Designing a minibinder against a bacterial heme-binding protein

Exposed phenylalanines, glycines and a scattering of charges make an awkward surface to bind. A partner has to cover the greasy side chains, fit against bare backbone and accommodate the polar groups it takes away from water. That was the problem posed by this site on a bacterial GlcG/HbpS family heme-binding protein.

Target sequence: MTLTLNDADRIADGCIAKARELGLQPLTVVILDAGAHYLVLKREDGAGFLRHQMAHAKAFGALGFGKGTRFFAEQSARNPQVVANMIAAIDGELFPSPGGVLVLDAEGRVAGAIGVSGDLGDRDEAAALGGIEAAGFAAATGGSA

Starting binder: DEEHIRRVIDWLRKLIRFAKSFDDEEKKAAAEAAEAALEKAAKIKDPTEKMEELQKISEKLMEALGMLPVPLR

The predicted pose of the binder on its target:
Amino acid sequence: MTLTLNDADRIADGCIAKARELGLQPLTVVILDAGAHYLVLKREDGAGFLRHQMAHAKAFGALGFGKGTRFFAEQSARNPQVVANMIAAIDGELFPSPGGVLVLDAEGRVAGAIGVSGDLGDRDEAAALGGIEAAGFAAATGGSA
Amino acid sequence: DEEHIRRVIDWLRKLIRFAKSFDDEEKKAAAEAAEAALEKAAKIKDPTEKMEELQKISEKLMEALGMLPVPLR
Repeated sequence: MTLTLNDADRIADGCIAKARELGLQPLTVVILDAGAHYLVLKREDGAGFLRHQMAHAKAFGALGFGKGTRFFAEQSARNPQVVANMIAAIDGELFPSPGGVLVLDAEGRVAGAIGVSGDLGDRDEAAALGGIEAAGFAAATGGSA
Repeated sequence: DEEHIRRVIDWLRKLIRFAKSFDDEEKKAAAEAAEAALEKAAKIKDPTEKMEELQKISEKLMEALGMLPVPLR
């Protein structure tokens, strides 16, 4: 299945609510469906004007590779040169920090992705996970744990 | 509309060229295998099936480039 607009609104609102609970810097949230169509872009007041590009790259890259962006953050720690060159080879359409998370349906299929930017990657991811859980979906961060 | 699939195919072609750029016979062999697999995947008509195959190709290529495999969940 693929995310609907209604699903994406609930996930984005939950993400922002989690961010306010955790006291994060203002976030920008992008949610794409399984076909990489925009469903939601929300920029909190005060968020940087380029954060939507970073948020999109996190969501889009996660969909394209089928892996949440934490996978690439972990690989950067081990193979920074290879990961940087790979990203350059694909014209920067992947942002290798946590905060790009696959949204999974009840059968474990990819229904879409969320991308979050504005704070540290770990915190962006925590807000994304909060939104996904609150909306009743499962998440794949791409992390080894 | 399959624009995201065309974008992923383009990514794979660029990654194949990147893998071939190493003076490393295992990486070159992986790139050639990925190229052959890409040719087959491009003929798949179902967009969901095609995307899944493209993602499998990218995973194998990333493994050959030294990235550790992590299961999708």

The 73-residue minibinder met the target with its first and third helices and its C-terminal tail. Each variant was built from, and compared with, the best design so far, here called the reference. All structures and outcomes came from a computer prediction of the interface, and none was measured in a lab.

1. Arg73Lys changed the binder's last residue, which only grazed target Ala140. Once it was introduced, the predicted interaction stayed about the same, and the reference was kept. The lysine found no lasting partner, and swapping one flexible cation for another at the edge of the site presumably changed little.

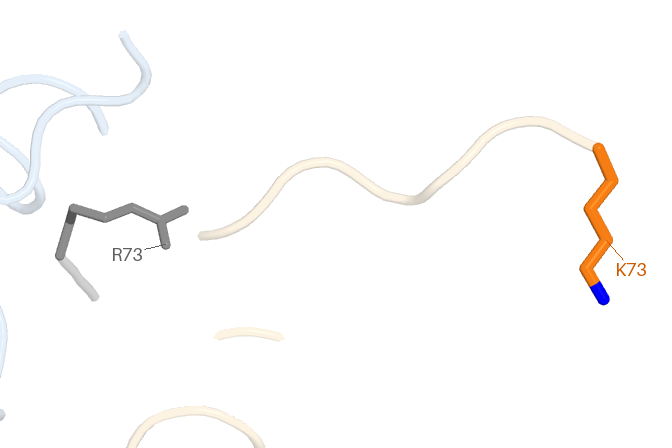
Arg73Lys, with the old side chain in gray overlaid on the new pose in orange; no target residue, blue in these close-ups, is near enough to be drawn. Only one of the repeated predictions is pictured each time, with dashes for its possible hydrogen bonds; the text goes by what most predictions agree on, which may be fewer bonds.

2. Leu68Arg+Leu72Ile altered the tail, where Leu68 lay against target Arg78 and hydrogen-bonded through its backbone to target Gln75. Leu72 brushed target Gly66, Lys67 and Leu102. Introduced into the reference, the pair produced a loss in predicted binding and was dropped. The binder could not be placed reliably. Repulsion between the new arginine and target Arg78 is plausible, but untested on its own.

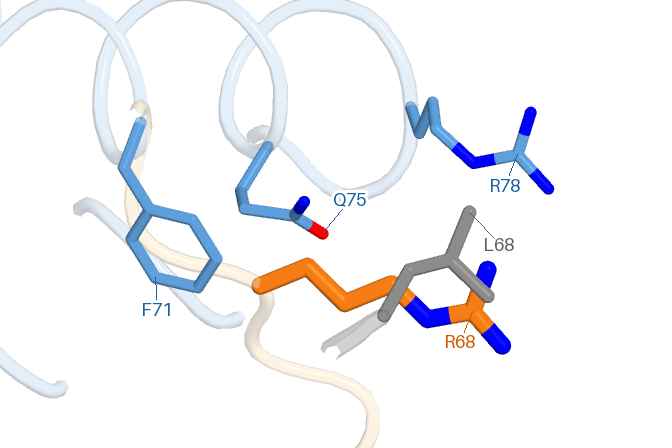
Leu68Arg, laid onto the earlier pose beside target Phe71, Gln75 and Arg78.

3. Arg73Tyr put an aromatic ring in place of the terminal arginine that skimmed target Ala140. This substitution strongly disfavored modelled binding and was rejected. No dependable pose emerged. Since lysine was tolerated, a positive charge may have helped here, but the arginine's faint contact did not explain so large an effect.

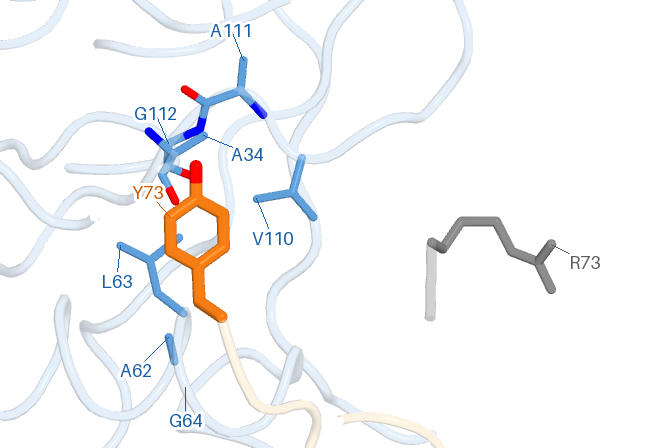
Arg73Tyr, laid onto the earlier pose, with target residues including Ala34, Leu63, Gly64 and Val110.

4. Phe18Thr+Leu68Gln+Arg73Val combined two tail substitutions with one in the first helix, where Phe18 covered target Asn85 and Met86. Leu68 rested on target Arg78, and Arg73 was peripheral. Per the model, the trio probably lowered affinity sharply, so it was discarded. The pose was again uncertain. Two hydrophobic contact residues had turned polar and the terminal side chain had lost its charge, and any of these could have mattered.

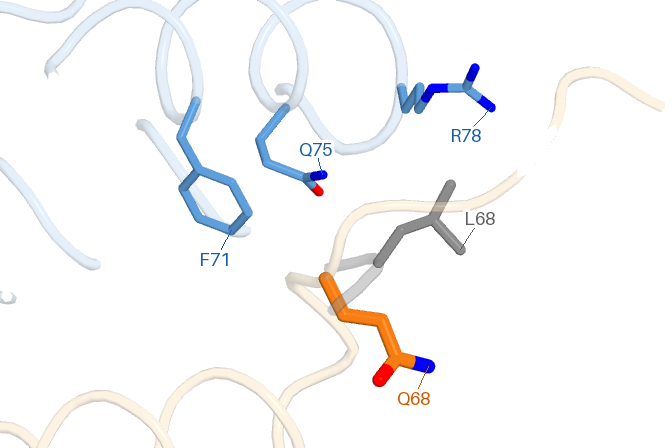
Leu68Gln near target Phe71, Gln75 and Arg78.

5. His4Phe replaced a first-helix histidine that touched target Gly35 and Ala36 and hydrogen-bonded to the backbone of the former. The substitution likely favored complex formation in the model, and this variant became the reference. Phenylalanine gave up the hydrogen bond but kept both neighbors and reached target Phe60, Leu63 and Gly64. Covering this nonpolar patch was apparently worth more than one polar bond.

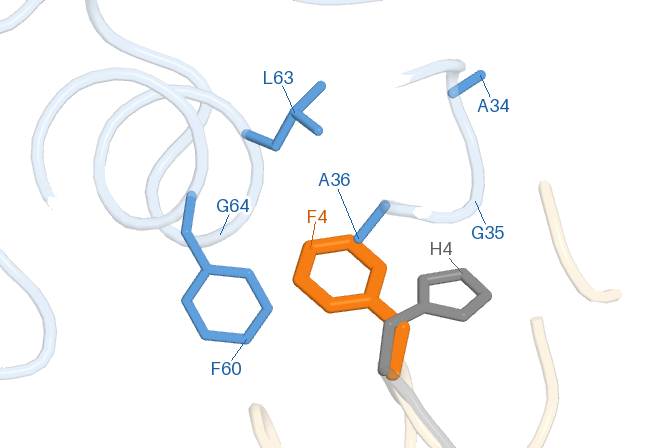
His4Phe among target Gly35, Ala36, Phe60, Leu63 and Gly64.

6. Glu59Asp+Ala64Gly shortened two residues in the third helix. Glu59 packed against target Lys67 and formed a salt bridge with it, while Ala64 had no steady contact. Once both were introduced, the predicted interaction strengthened, and they were carried forward. Asp59 kept the bridge without the packing, and binder Gly64 stayed clear of the target. A shorter acid may lose less freedom on binding, but the contacts offered no clear explanation.

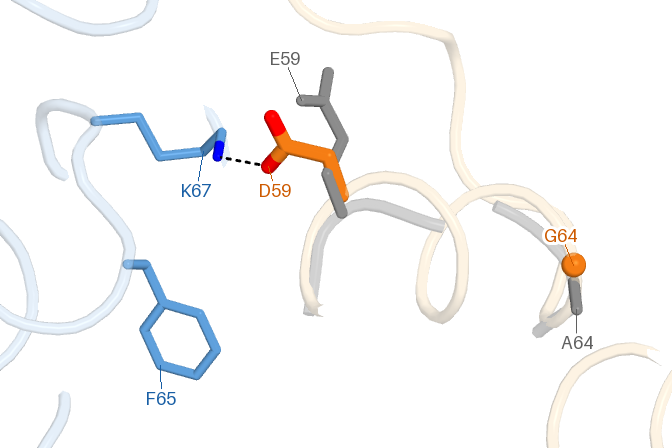
Glu59Asp+Ala64Gly, with target Phe65 and Lys67.

7. Phe4Asn+Leu65Trp exchanged the ring on the patch around target Phe60 and enlarged a leucine that scarcely reached target Val82. Introduced into the reference, the pair produced a large loss in predicted binding and was set aside. Asn4 hydrogen-bonded to the backbone of target Gly35, as histidine had, but left Ala36, Phe60, Leu63 and Gly64. Trp65 settled on target Val82 and Met86, while binder Met62 lost its contact with Met86. Both the uncovered patch and crowding by tryptophan may have contributed.

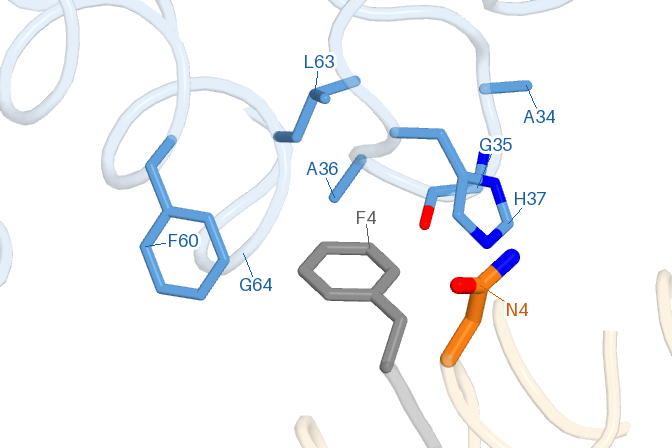
Phe4Asn, with target Gly35, Ala36, His37, Phe60 and Leu63.

8. Leu68Trp+Val70Asp changed the tail leucine that met target Gln75 and Arg78 and the valine that lay on target Lys67 and Phe71. Together they disfavored modelled binding, and the reference stood. Trp68 packed against target Phe71, Phe72 and Gln75 but lost the backbone hydrogen bond, and Asp70 found no stable partner. Binder Met62 also came off target Phe65 and Phe72, suggesting that the bulky ring competed with existing packing.

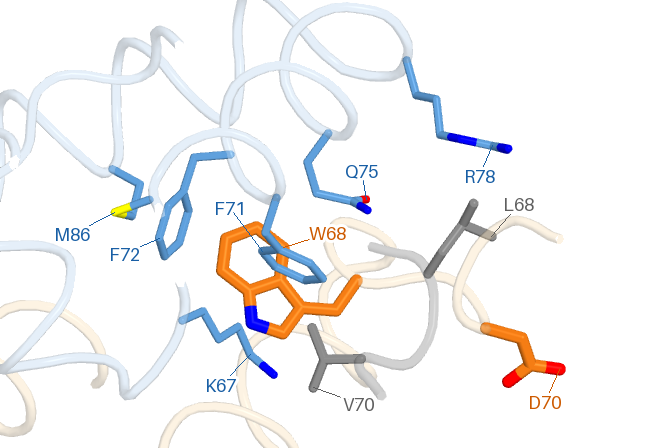
Leu68Trp+Val70Asp near target Lys67, Phe71, Phe72, Gln75 and Arg78.

9. Trp11Leu+Met67His replaced a central tryptophan that spanned target Phe60, Gly64, Phe65 and Ile90 and hydrogen-bonded to Glu93, along with a tail methionine touching target Gln75 and Met86. Per the model, the pair probably cut affinity severely, and it was not retained. Leu11 held only target Gly64, Phe65 and Ile90, while His67 made no persistent contact. Lost nonpolar coverage at either position could have been responsible.

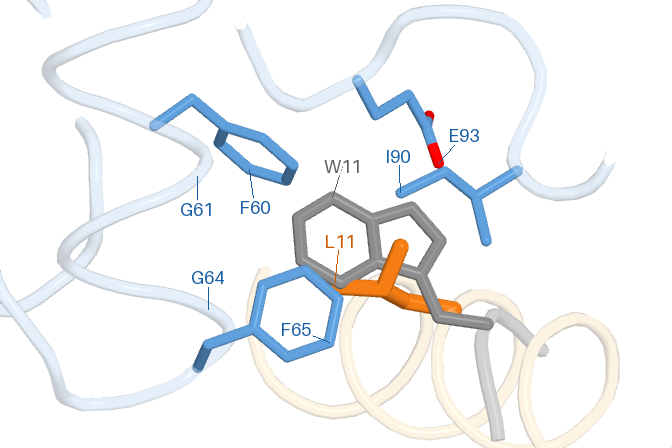
Trp11Leu, with target Phe60, Gly64, Phe65, Ile90 and Glu93.

10. Trp11Met+Met62Leu changed the same tryptophan and a third-helix methionine that touched target Phe65, Lys67, Phe71, Phe72 and Met86. The pair likely favored the modelled complex and gave a new reference. Met11 packed on target Phe65 and Ile90, and Leu62 on Phe65 and Phe72, while binder Phe18 extended to target Val82 and Ala89. The smaller residues may have let the helices seat better. Tryptophan's bond to target Glu93 was evidently dispensable, which made Met67His more suspect in the previous variant.

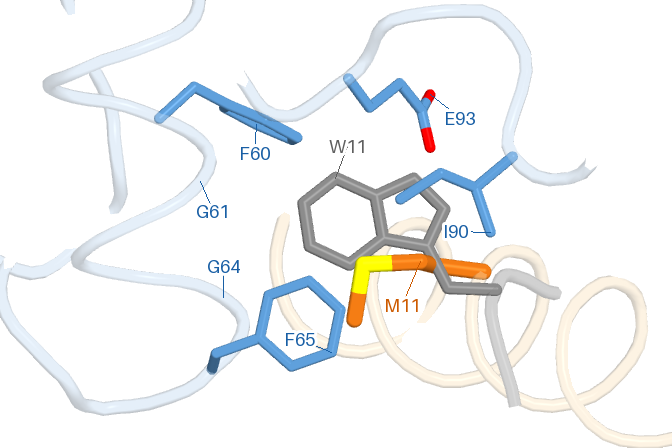
Trp11Met, with target Phe60, Gly64, Phe65, Ile90 and Glu93.

11. Phe18Thr+Asp59Met removed the ring covering target Val82, Asn85, Met86 and Ala89 and the acid paired with target Lys67. Once these were introduced, the predicted interaction weakened greatly, and both were abandoned. Thr18 reached only target Asn85. Met59 lay against target Lys67 and Phe71 but could not form a salt bridge, and its packing apparently failed to offset the combined losses.

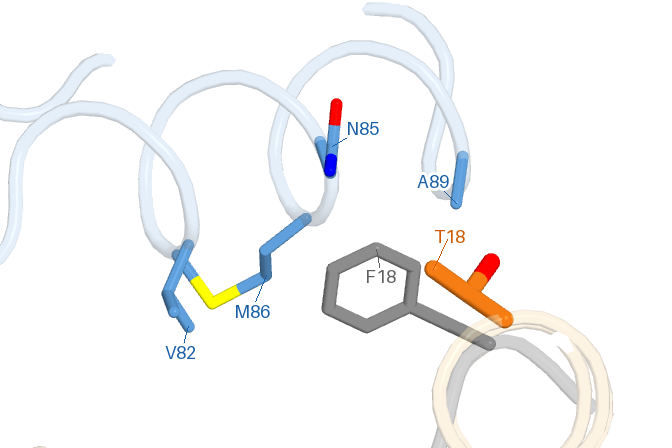
Phe18Thr beside target Val82, Asn85, Met86 and Ala89.

12. Gln55Tyr+Ser58Ala altered the third helix, where Gln55 hydrogen-bonded to the backbone of target Gly64 and Gly66, and Ser58 grazed target Phe65. Introduced into the reference, the pair produced no net change in predicted binding and was not adopted. Tyr55 bonded to the backbone of target Leu63 and packed on Phe65 and Gly66, while Ala58 remained marginal. Binder Asp1 lost a hydrogen bond to target His37, so gains and losses may have cancelled.

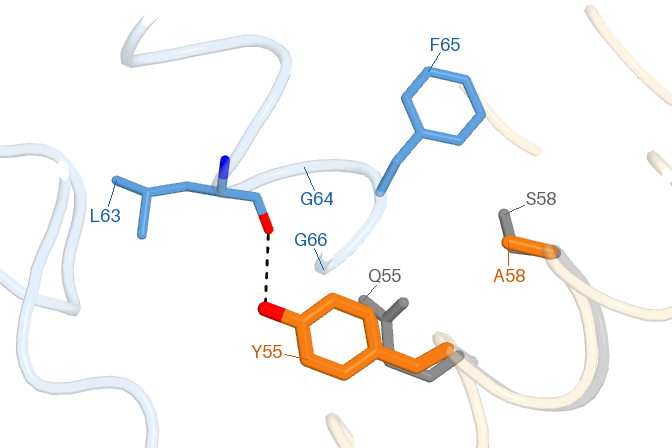
Gln55Tyr+Ser58Ala, with target Leu63, Gly64, Phe65 and Gly66.

13. Leu62Tyr+Pro69Leu replaced the leucine on target Phe65 and Phe72 and a tail proline in light contact with target Phe71, Gln75 and Arg78. The combination heavily disfavored modelled binding and was dropped. No trustworthy pose was found. Tyrosine may have been too large for a spot that accepted methionine and leucine, or losing proline may have loosened the tail.

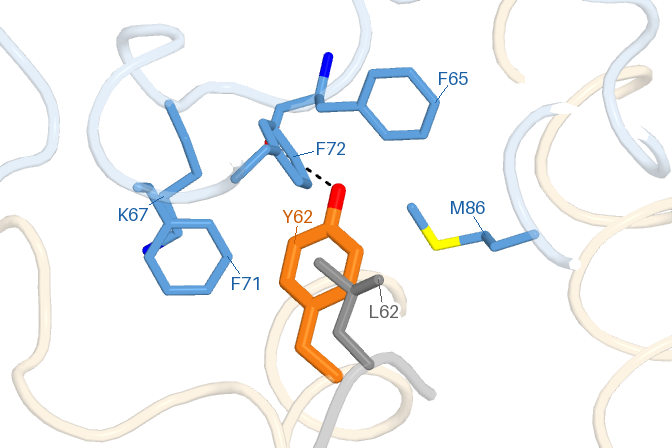
Leu62Tyr among target Phe65, Lys67, Phe71, Phe72 and Met86.

14. Asp1Glu+Val8Arg lengthened the N-terminal acid, which hydrogen-bonded to target His37, and replaced a valine just within reach of target Gly64. Per the model, the pair probably lowered affinity a great deal, and the reference remained. Glu1 barely met His37. Arg8 bonded to the backbone of target Gly64, but binder Arg7 lost its salt bridge to target Glu93, and binder Leu15 left target Ile90. The long arginine may have disturbed the seating of the helix.

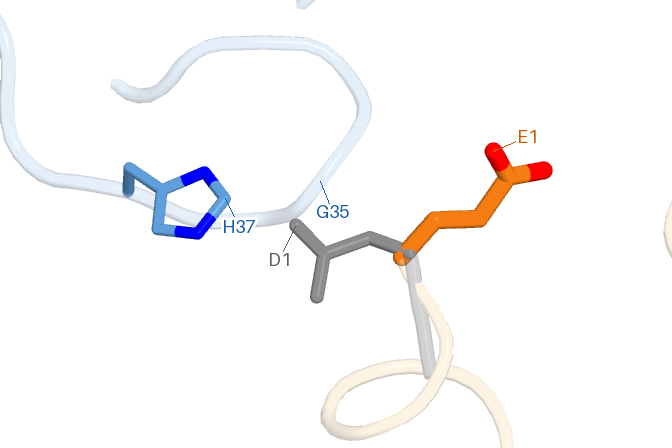
Asp1Glu near target Gly35 and His37.

15. Phe18Arg changed only the ring lying over target Val82, Asn85, Met86 and Ala89. It likely disfavored complex formation in the model and was rejected. Arginine kept contact with target Asn85 and Ala89 and gained a hydrogen bond to Asn85, but left Val82 and Met86. As at binder position 4, a polar bond seemed a poor substitute for hydrophobic cover.

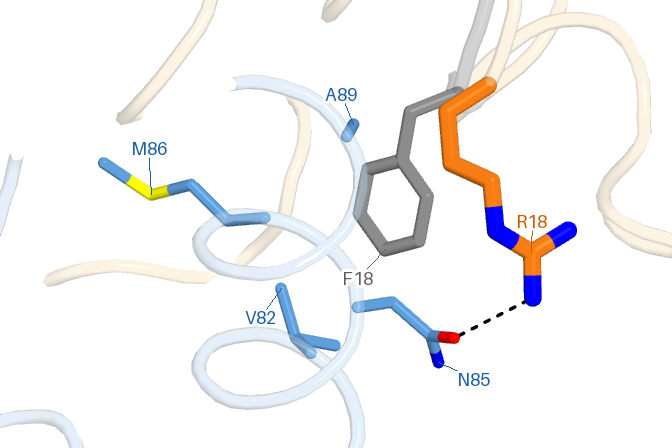
Phe18Arg beside target Val82, Asn85, Met86 and Ala89.

16. Leu15Ile+Glu26Asp+Gln55Tyr touched all three helices. Leu15 packed on target Met86 and Ile90, Glu26 had no steady contact, and Gln55 bonded to the backbone of target Gly64 and Gly66. Once the three were introduced, the predicted interaction strengthened, making this the reference. Ile15 added target Phe65, Tyr55 repeated its earlier contacts, and Asp26 stayed off the interface. Binder Leu62 also reached target Met86. Fuller packing around Phe65 and Met86 may explain the gain, though tyrosine had brought no net benefit alongside Ser58Ala.

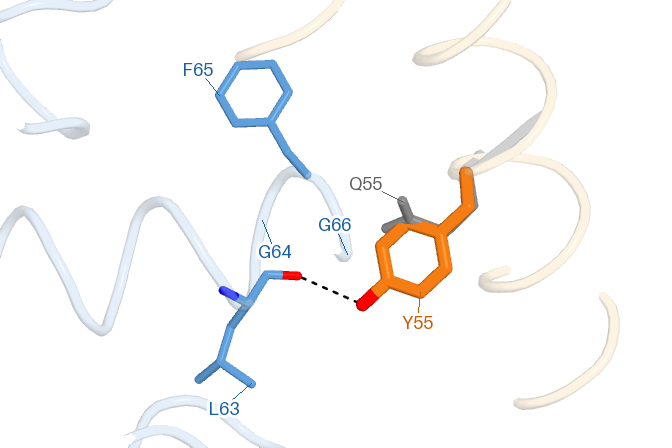
Gln55Tyr, with target Leu63, Gly64, Phe65 and Gly66.

17. Ala31Gly+Tyr55Gln+Ser58Ala changed a second-helix alanine with no lasting target contact, the tyrosine on target Phe65 and Gly66, and the serine beside target Phe65. Introduced into the reference, the set produced a loss in predicted binding and was not kept. Gln55 retained Phe65 and the backbone bond to target Leu63 but lost Gly66, while Ala58 packed on Phe65. Gly31 made no steady contact, although glycine can destabilize a helix, so the cost could have come from there or from the missing ring.

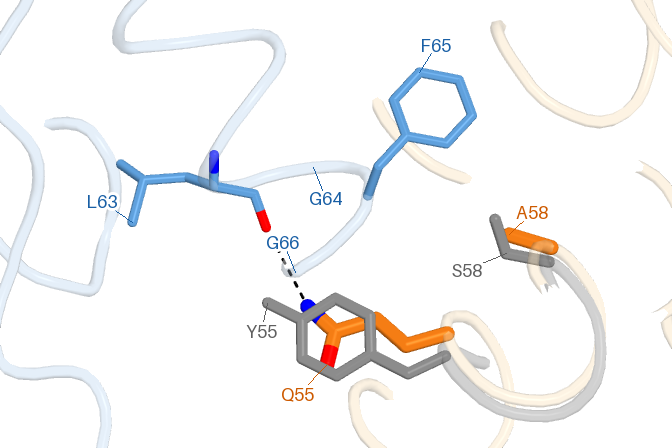
Tyr55Gln+Ser58Ala, with target Leu63, Gly64, Phe65 and Gly66.

The best design overall was variant 16, which carried His4Phe+Trp11Met+Leu15Ile+Glu26Asp+Gln55Tyr+Glu59Asp+Met62Leu+Ala64Gly. It was predicted to bind far better than the starting design, with a confidently modelled interface.

Final binder: DEEFIRRVIDMLRKIIRFAKSFDDEDKKAAAEAAEAALEKAAKIKDPTEKMEELYKISDKLLEGLGMLPVPLR

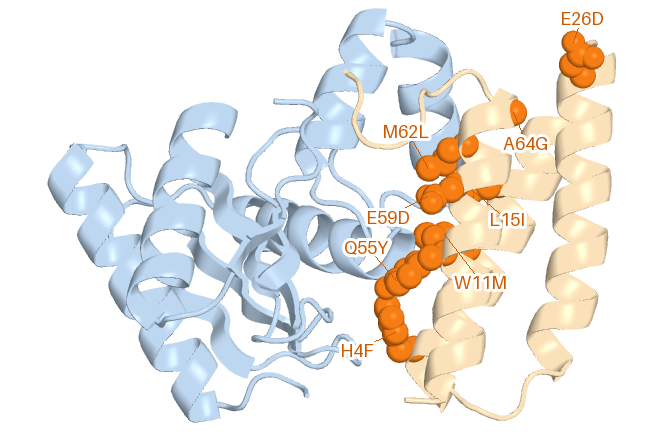
The final complex, with the target in pale blue, the binder in pale orange and side chains that differ from the start as orange spheres.

The predictions favored a hydrophobic center with an aromatic ring at either end. Binder Phe4 covered the patch around target Phe60 and Leu63, and binder Phe18 covered the surface around target Met86, the two preferences best supported by single substitutions. Between them, medium-sized nonpolar residues at binder positions 11, 15 and 62 surrounded target Phe65 and shared Phe72, Met86 and Ile90. Binder Tyr55 added packing and a bond to the target backbone, though its own contribution was never isolated.

Around this center, the favored designs paired binder Arg7, Lys14 and Asp59 with target Glu93, Asp91 and Lys67, and binder Asp1 with target His37. Their tails kept nonpolar Met67, Leu68 and Val70, backbone bonds to target Gln75 and Asn79, and a basic last residue. The predictions argued against polar replacements for either phenylalanine and against tyrosine at binder position 73. Less certainly, because these changes came in combinations, they discouraged polar side chains at the tail's packing positions, losing the acid at 59, and extra bulk at 8, 62, 65 or 68.